# A nanobody on a class I SAM-dependent methyltransferase

The surface this nanobody covers combines β-strands with neighbouring loops, and mixes charged side chains with nonpolar ones. It belongs to a class I SAM-dependent methyltransferase from the Terrabacteria group. All structures and effects on binding here come from computation, not experiment.

Target sequence: MDEIRADFDRIARLSTRERWDHNNHYHRYLLKHAPRRCELALDIGCGAGEFTRLLAARSHRVLALDLSPEMIRIARQCSAGCTNIDYRVADVMQCALEEGAYDCIASIATWHHLPFAEIARKVRRAIRPGGGLLVLDLFQGSRADRVMSALAVPVNIGMRLVRGQGLRVPAEIRAAWDAHGRHDTYLTFAEVRRLCAAELPGAIIRRHFFWRYSLVWRKPAGDAG

Starting nanobody: QVQLQESGGGLVQPGGSLRLSCAASGSISSLFSAGWYRQDPGKGRELVALILSDGYTRYAGSVKGRFTISRDNAKNTVYLEMSSLKPEDTAVYYCNASDFSTDTKERQFWGQGTQVTVSS

Structure prediction before any mutation:
């Protein structure tokens, strides 16, 4: 009993440190693939605005959407020194995004709540020719991933329990996502690849640590459309 | 119910100028964006100019320095000043506006279009 509790305490401490390091890595990876300068960018599911502020440093204007009024309130508070961010409480699926208006659209940890093909078509239309899409989200692990995760269970469970976003406790994660789950069936990595091939031809999709994928897509320029 | 009505289109010679107007009737609760799009037959619709509620403007590269979008809030009207017009600017021009309702839903409104023809 005491040894088991001590192991979970150690895992919780390690999980918090590793999550902080991975957030920095993911943000840097996405920014490497973003246009160096944007006139207008969109952040879908902006949360507290951490990535939004990074986009704003290279953009004339950023529109940032989140469904949560509380997250938008926090994002505005944390961004008080930024004059080029427009934060809005909005359901992106109920927005008619301005066609061809965006140099860059980004979305972190949000697409698994959305119908993939529909949001992909919506952002494809909204991105200007030559503009880009940056997505970072979760996928459902394969059987091999589940076996390897079981062998590393203390680290994965601890990391998921400490932070909330992307929690990975087998029963607890399923219960949490079932509670949110109108469209929250997790896609497998193969399903993500298939849907991207259909909706976003030429997308670069990569698997990352902790069951995350990134999607980088650049809309063909000019008359290539 | 918001309705948009365009005016100011027509036939003009190369190098000429036109002013398009887009008047909104009805109640716009919280304007988010307004703009102008254009469409040639058989082609997709192109964003020409966009103005956000805080005054930020964006233009298509092909019209920068020649076109100016502006807004008169008192008249609930959006304008497109077009100068140094070229034959390539020939298209149907559509006014667009959007606002947010109180339930986090964006509403988008389109005009019926006005023809601009630049011909020698």
């Amino acid at each position: 009993m005491d040894e088991i509790r001590a192991d979970f305490d150690r895992i919780a401490r390690l999980s918090t440190r590793e999550r902080w390091d991975h957030n920095n890595h993911y943000h840097r990876y996405l920014l490497k693939h973003a246009p160096r300068r944007c006139e207008l960018a969109l952040d879908i599911g902006c949360g507290a605005g951490e990535f939004t502020r990074l986009l704003a440093a290279r953009s004339h204007r950023v529109l940032a959407l989140d469904l949560s009024p509380e997250m938008i309130r926090i994002a505005r508070q944390c961004s008080a020194g930024c004059t080029n961010i427009d934060y809005r409480v909005a359901d992106v699926m109920q927005c008619a995004l301005e066609e061809g208006a965006y140099d860059c659209i980004a979305s972190i940890a949000t697409w698994h709540h959305l119908p993939f093909a529909e949001i992909a078509r919506k952002v494809r239309r909204a991105i200007r020719p030559g503009g880009g899409l940056l997505v970072l989200d979760l996928f459902q692990g394969s059987r091999a991933d589940r076996v390897m995760s079981a062998l590393a269970v203390p680290v994965n469970i601890g990391m998921r329990l400490v932070r909330g976003q992307g929690l990975r406790v087998p029963a607890e994660i399923r219960a949490a996502w079932d509670a949110h789950g109108r469209h929250d069936t997790y896609l497998t990595f193969a399903e993500v690849r298939r849907l991207c091939a259909a909706e976003l031809p030429g997308a670069i999709i990569r698997r990352h640590f902790f069951w995350r994928y990134s999607l980088v897509w650049r809309k063909p320029a000019g008359d290539a459309g | 119910q918001v309705q948009l009505q365009e005016s100011g289109g027509g036939l003009v010679q190369p190098g000429g100028s036109l002013r398009l107007s887009c008047a909104a009737s009805g109640s716009i609760s919280s304007l988010f964006s307004a703009g102008w799009y254009r469409q040639d037959p058989g082609k997709g619709r192109e964003l020409v100019a966009l103005i956000l509620s805080d005054g930020y403007t964006r233009y298509a590269g092909s019209v920068k320095g020649r076109f100016t979008i502006s807004r008169d809030n008192a008249k609930n009207t959006v304008y497109l000043e077009m100068s140094s017009l070229k034959p390539e600017d020939t298209a149907v021009y559509y006014c667009n506006a959007s606002d947010f309702s109180t339930d986090t839903k964006e509403r988008q409104f389109w005009g019926q279009g006005t023809q601009v023809t630049v011909s020698s």

Numbering runs sequentially along each chain, without an antibody scheme. Each round makes substitutions in the nanobody's parent sequence, meaning the best design so far, and is judged against it.

## CDR2 and CDR3 across the site

Is binding lost with L52V and T104Y? Yes, predicted binding declines sharply. In the parent, Leu52 grazes the target's Arg61, while Thr104 rests against target Val89 and Ala90. Tyrosine may be too bulky there, but the variant has no reliable pose to inspect.

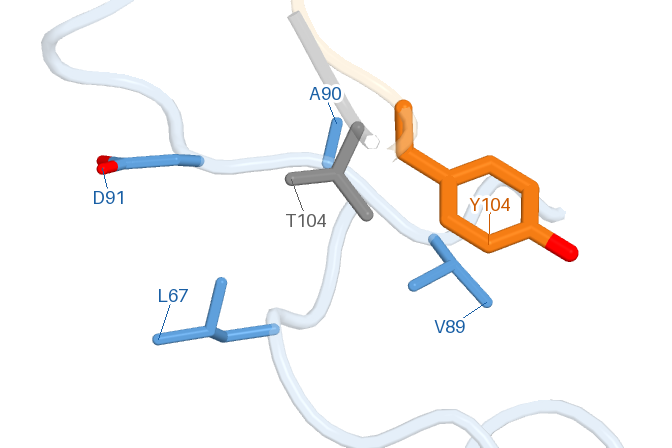
T104Y overlaid on the parent's pose near Val89, Ala90 and Asp91, with the old side chain gray, the new one orange and target residues blue. Dashes in these pictures mark polar contacts in a single prediction; the text counts only contacts that most of the models share.

Is the variant with Y56L and S98G better, worse or tied? Worse, by prediction, and its placement is uncertain. The binder's Tyr56 lies against target His60 and Arg61, and Ser98 only brushes target Glu98. Leucine may be a poor replacement for a flat ring.

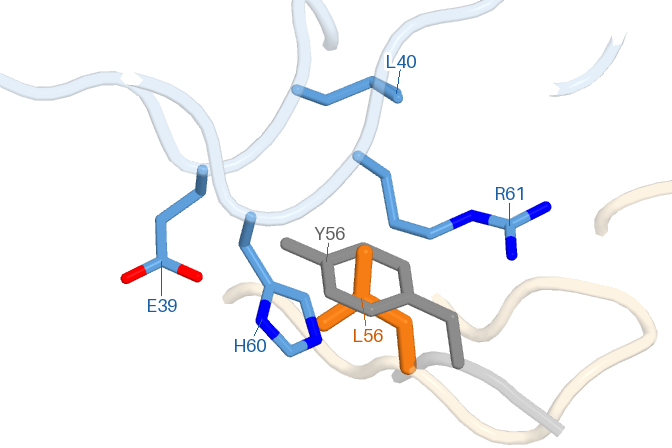
Y56L beside target Glu39, His60 and Arg61.

Does the variant with R58T and Q108L hold the target more tightly? Seemingly not; its modelled grip loosens greatly, leaving no trustworthy pose. The binder's Arg58 forms salt bridges with target Glu39 and Asp103, and Gln108 hydrogen-bonds to the target's Ala96 backbone. Threonine lacks the charge, and leucine's side chain cannot hydrogen-bond.

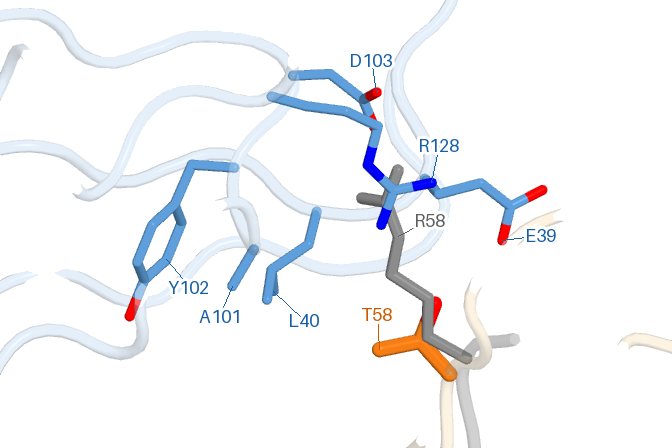
R58T near target Glu39, Ala101 and Asp103.

Do D54V, Y56E and R58Y disrupt association? Yes, severely, in the prediction, and no dependable pose emerges. The binder gives up Asp54's salt bridge to target Arg61, along with Arg58's charge and Tyr56's ring. Glu56 might also repel target Glu39.

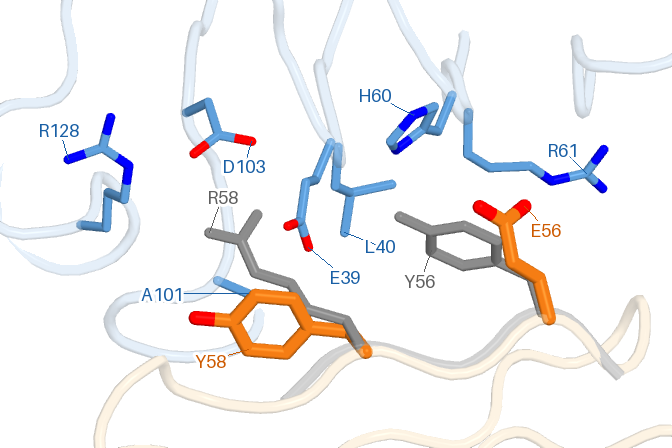
R58Y and Y56E on the parent's pose, near target Glu39, Arg61 and Asp103.

## CDR1 and CDR2 facing the target's Arg88 and Glu98

Is binding lost with S33P and D54N? Yes, computed binding falls steeply, and the pose is unresolved. Proline lacks the hydroxyl with which the binder's Ser33 can hydrogen-bond to target Glu98. Asparagine keeps Asp54's shape but cannot form its salt bridge.

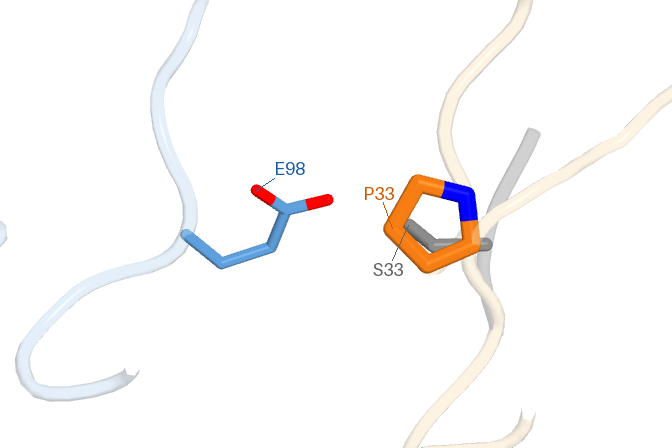
S33P on the parent's pose, beside target Glu98.

How does the variant with F32L and L50P rate? Far worse, by prediction, with no credible placement. The binder's Phe32 sits against target Leu63 and Arg88, and Leu50 against target Glu98. Leucine offers less surface than phenylalanine, and proline may distort the binder's strand.

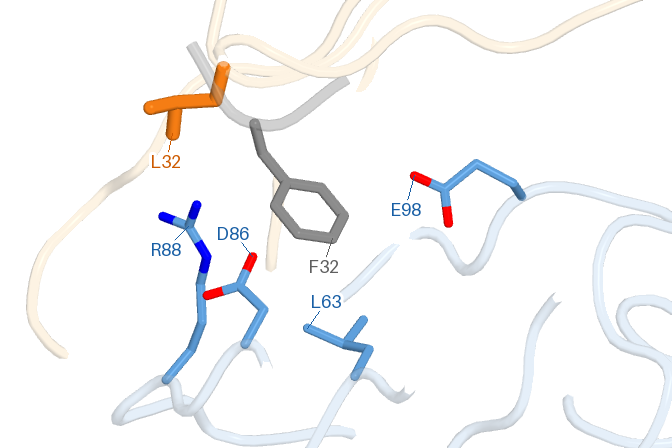
F32L on the parent's pose, near target Leu63 and Arg88.

Do F32S, L50Q and S53D tighten the hold? Seemingly not; the predicted grip is much looser and the pose uncertain. Two hydrophobic binder residues turn polar. The binder's Ser53, which hydrogen-bonds to target Arg88, becomes an acid that could be unwelcome near target Asp86.

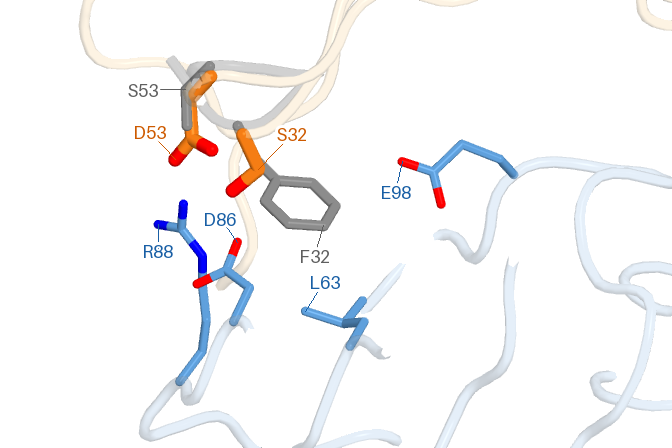
F32S and S53D on the parent's pose, near target Leu63, Asp86 and Arg88.

Do F32G, L50Y and R58L disrupt association? Yes, modelled association suffers badly, with no reliable pose. The binder loses Phe32's ring and Arg58's charge while gaining bulk beside target Glu98. Any of these could be responsible.

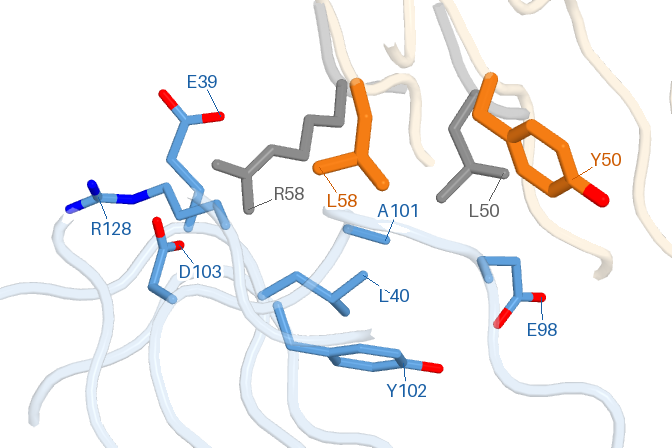
R58L and L50Y on the parent's pose, near target Glu39, Glu98 and Asp103.

## CDR3 beside the target's Val89 and Ala90

Is binding lost with Y56P and T104L? Yes, predicted binding drops heavily, and the placement is doubtful. Proline removes the binder's aromatic face from target His60. Leucine may crowd the spot where the binder's Thr104 pairs, backbone to backbone, with target Asp91.

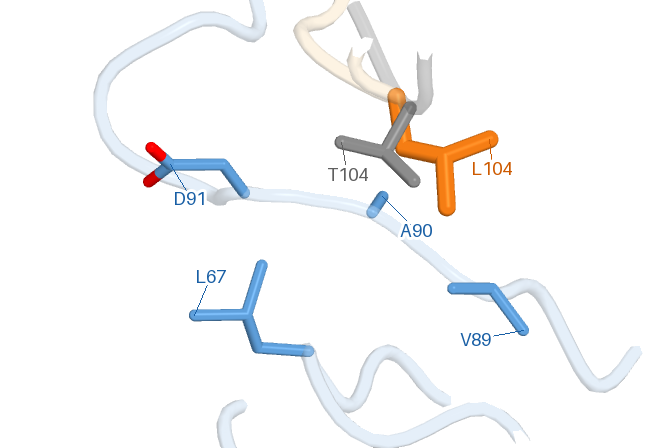
T104L on the parent's pose, near target Val89, Ala90 and Asp91.

Is the variant with L31E, S98D and T104S better, worse or tied? Far worse, as computed, and without a settled pose. The binder's Leu31 only skims target Arg88, and serine is a mild change from Thr104. Repulsion between the new Asp98 and the target's Glu98 is a plausible cause.

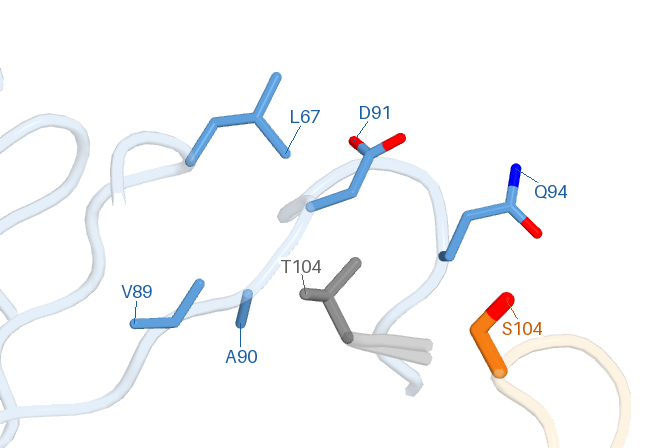
T104S on the parent's pose, near target Val89, Ala90 and Asp91.

Does the variant with F32Y, T104N and Q108S hold on more tightly? Seemingly not; its predicted grip weakens greatly, and no clear pose results. Polar groups arrive near the target's nonpolar Leu63 and Val89, and serine may be too short to reach the target's Ala96 backbone.

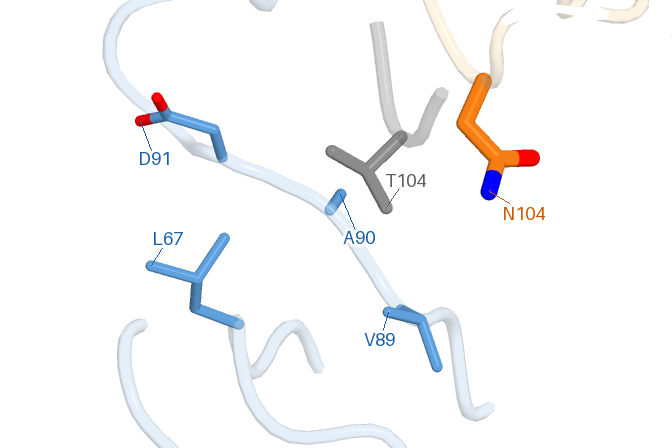
T104N on the parent's pose, near target Val89, Ala90 and Asp91.

Do S33G and F100Y disrupt association? Yes, strongly, according to the model, which cannot place the variant reliably. Glycine removes the binder's hydroxyl beside target Glu98. The binder's Phe100 nestles against target Arg88, Ala90 and Cys95, where an added hydroxyl may fit poorly. The starting sequence is still the parent.

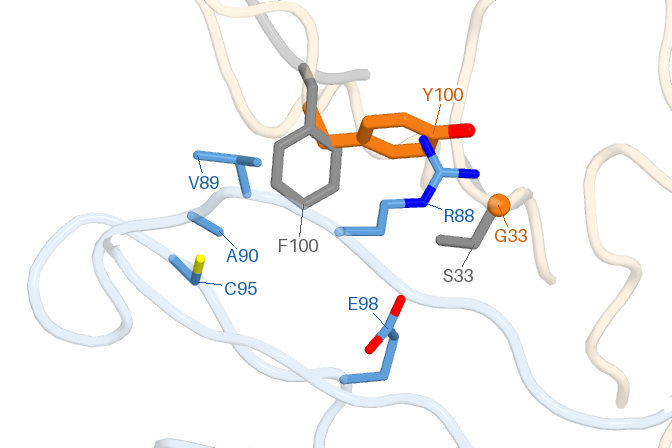
F100Y and S33G on the parent's pose, near target Arg88, Ala90, Cys95 and Glu98.

## CDR2 and its neighbours, from the target's Leu40 to Arg88

Is binding lost with L50I, Y56F and T102L? No, predicted binding is gained, and this becomes the parent sequence. Phe56 gives up tyrosine's hydrogen bond to the target's Glu39 backbone, but keeps His60 and Arg61 and adds Leu40. Ile50 trades contact with target Glu98 for a light touch on Leu40 and Ala101. Leu102, where threonine had no steady contact, takes over target Val89 and Ala90 from the binder's Thr104. Better nonpolar packing may explain the gain, though no single substitution can be credited.

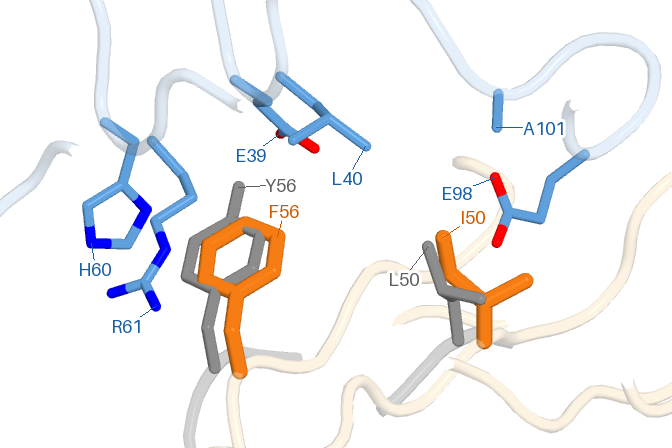
Y56F and L50I near target Leu40, His60, Arg61 and Ala101.

How does the variant with F32N and K105G rate? Far worse, by prediction, with no dependable pose, so the parent stays. The binder's Lys105 only grazes target Gln94, whereas Phe32 lies against target Leu63, Arg88 and Glu98. Losing the ring is the likelier cause, although glycine could also loosen CDR3.

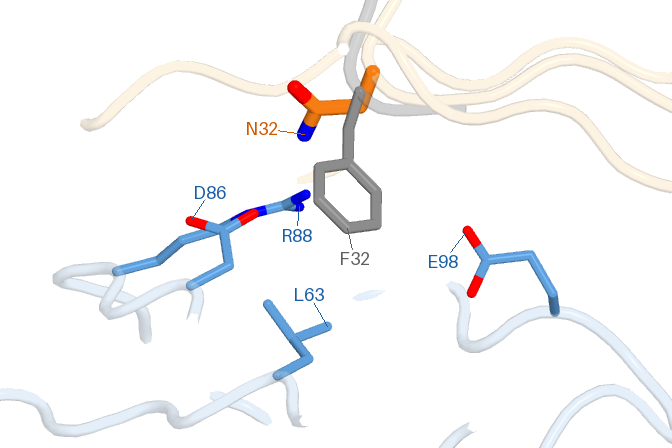
F32N near target Leu63, Arg88 and Glu98.

Do I50G and R107Q give a tighter hold? Seemingly not; the modelled grip slackens greatly, the pose is uncertain, and neither is kept. The binder's Ile50 and Arg107 touch the target only lightly, so contacts explain little. Ile50 may help support the binder's own surface.

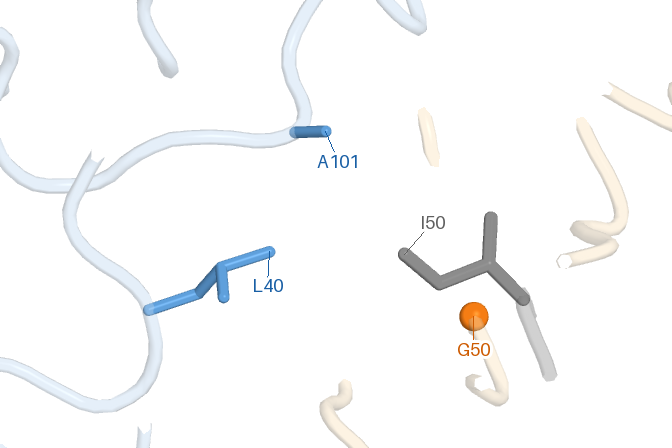
I50G beside target Leu40 and Ala101.

Do S53H and T104A disrupt association? No, predicted association is promoted, and both join the parent sequence. His53 keeps serine's hydrogen bond to target Arg88, leans against that residue, and reaches target Asp86 with another hydrogen bond. Thr104 only brushes target Gln94 in the parent, and Ala104 has no steady contact. Histidine's longer reach therefore seems the likelier contributor.

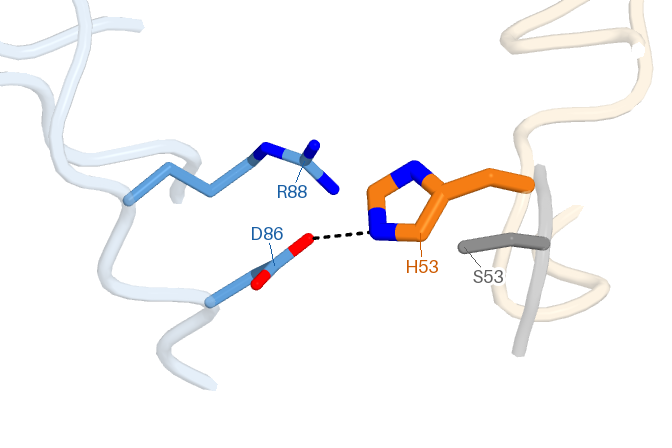
S53H beside target Asp86 and Arg88.

## CDR3 along the target's Gln94 to Leu97

Is binding lost with E106M and R107S? No, computed binding is gained, and both are kept. Met106 sacrifices glutamate's salt bridge to target Lys122 but retains backbone pairing with Gln94. It also pairs with the target's Ala96 backbone and settles against Cys95 and Leu97, so a flexible nonpolar side chain may suit this stretch. Neither Arg107 nor Ser107 makes steady contact. Elsewhere, the binder's Ile50 regains contact with target Glu98, and His53 loses its hydrogen bond to target Arg88.

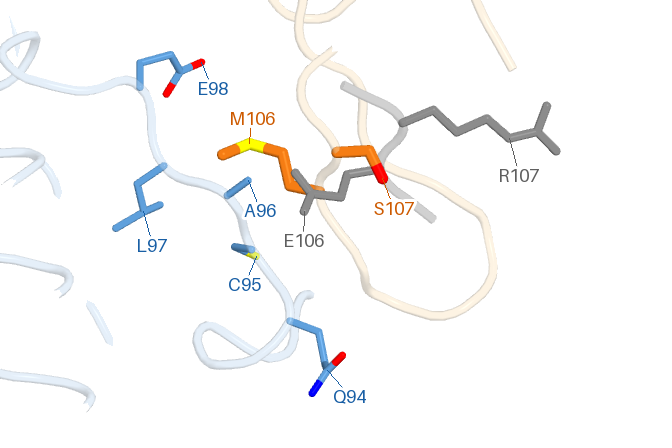
E106M and R107S, with the old binder laid onto the new pose, near target Gln94 to Glu98.

## The whole interface

The best design carries L50I, S53H, Y56F, T102L, T104A, E106M and R107S. It is predicted to bind far better than the start, with a confidently modelled interface.

Final nanobody: QVQLQESGGGLVQPGGSLRLSCAASGSISSLFSAGWYRQDPGKGRELVAIILHDGFTRYAGSVKGRFTISRDNAKNTVYLEMSSLKPEDTAVYYCNASDFSLDAKMSQFWGQGTQVTVSS

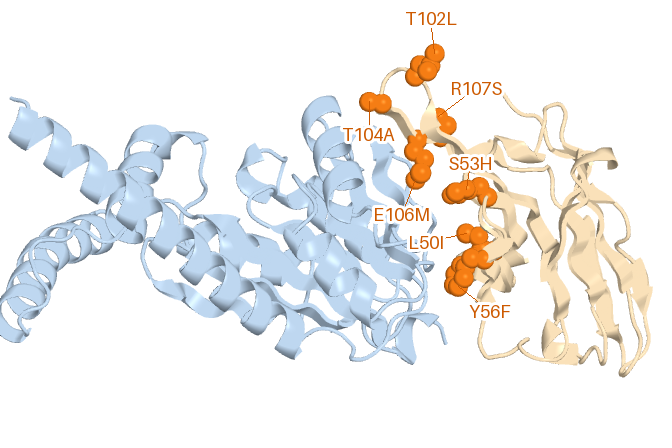
The final complex, with the target pale blue, the binder pale orange and side chains that differ from the start as orange spheres.

The predictions favor nonpolar side chains at several binder positions: Phe32 on target Leu63, Phe56 on Glu39 and His60, Phe100 on Leu63, Leu65, Arg88 and Ala90, and Met106 on Cys95 and Leu97. Leucine or isoleucine suits position 50. A small residue fits at 104, where alanine ends up against target Val89 and Ala90, its backbone paired with Asp91.

They also favor matched polar partners: binder Arg58 and Lys64 for target Glu39, Arg58 also for Asp103, Asp54 for Arg61, His53 for Asp86, Ser33 and Ser98 for Glu98, and Gln108 for the backbone of Ala96 and Leu97.

The predictions argue against replacing Phe32 or Arg58, removing the ring at 56 or the charge at 54, enlarging 104, introducing proline or glycine at contact positions, and adding acids near the target's own. Because every round combines substitutions, each of these preferences remains an inference.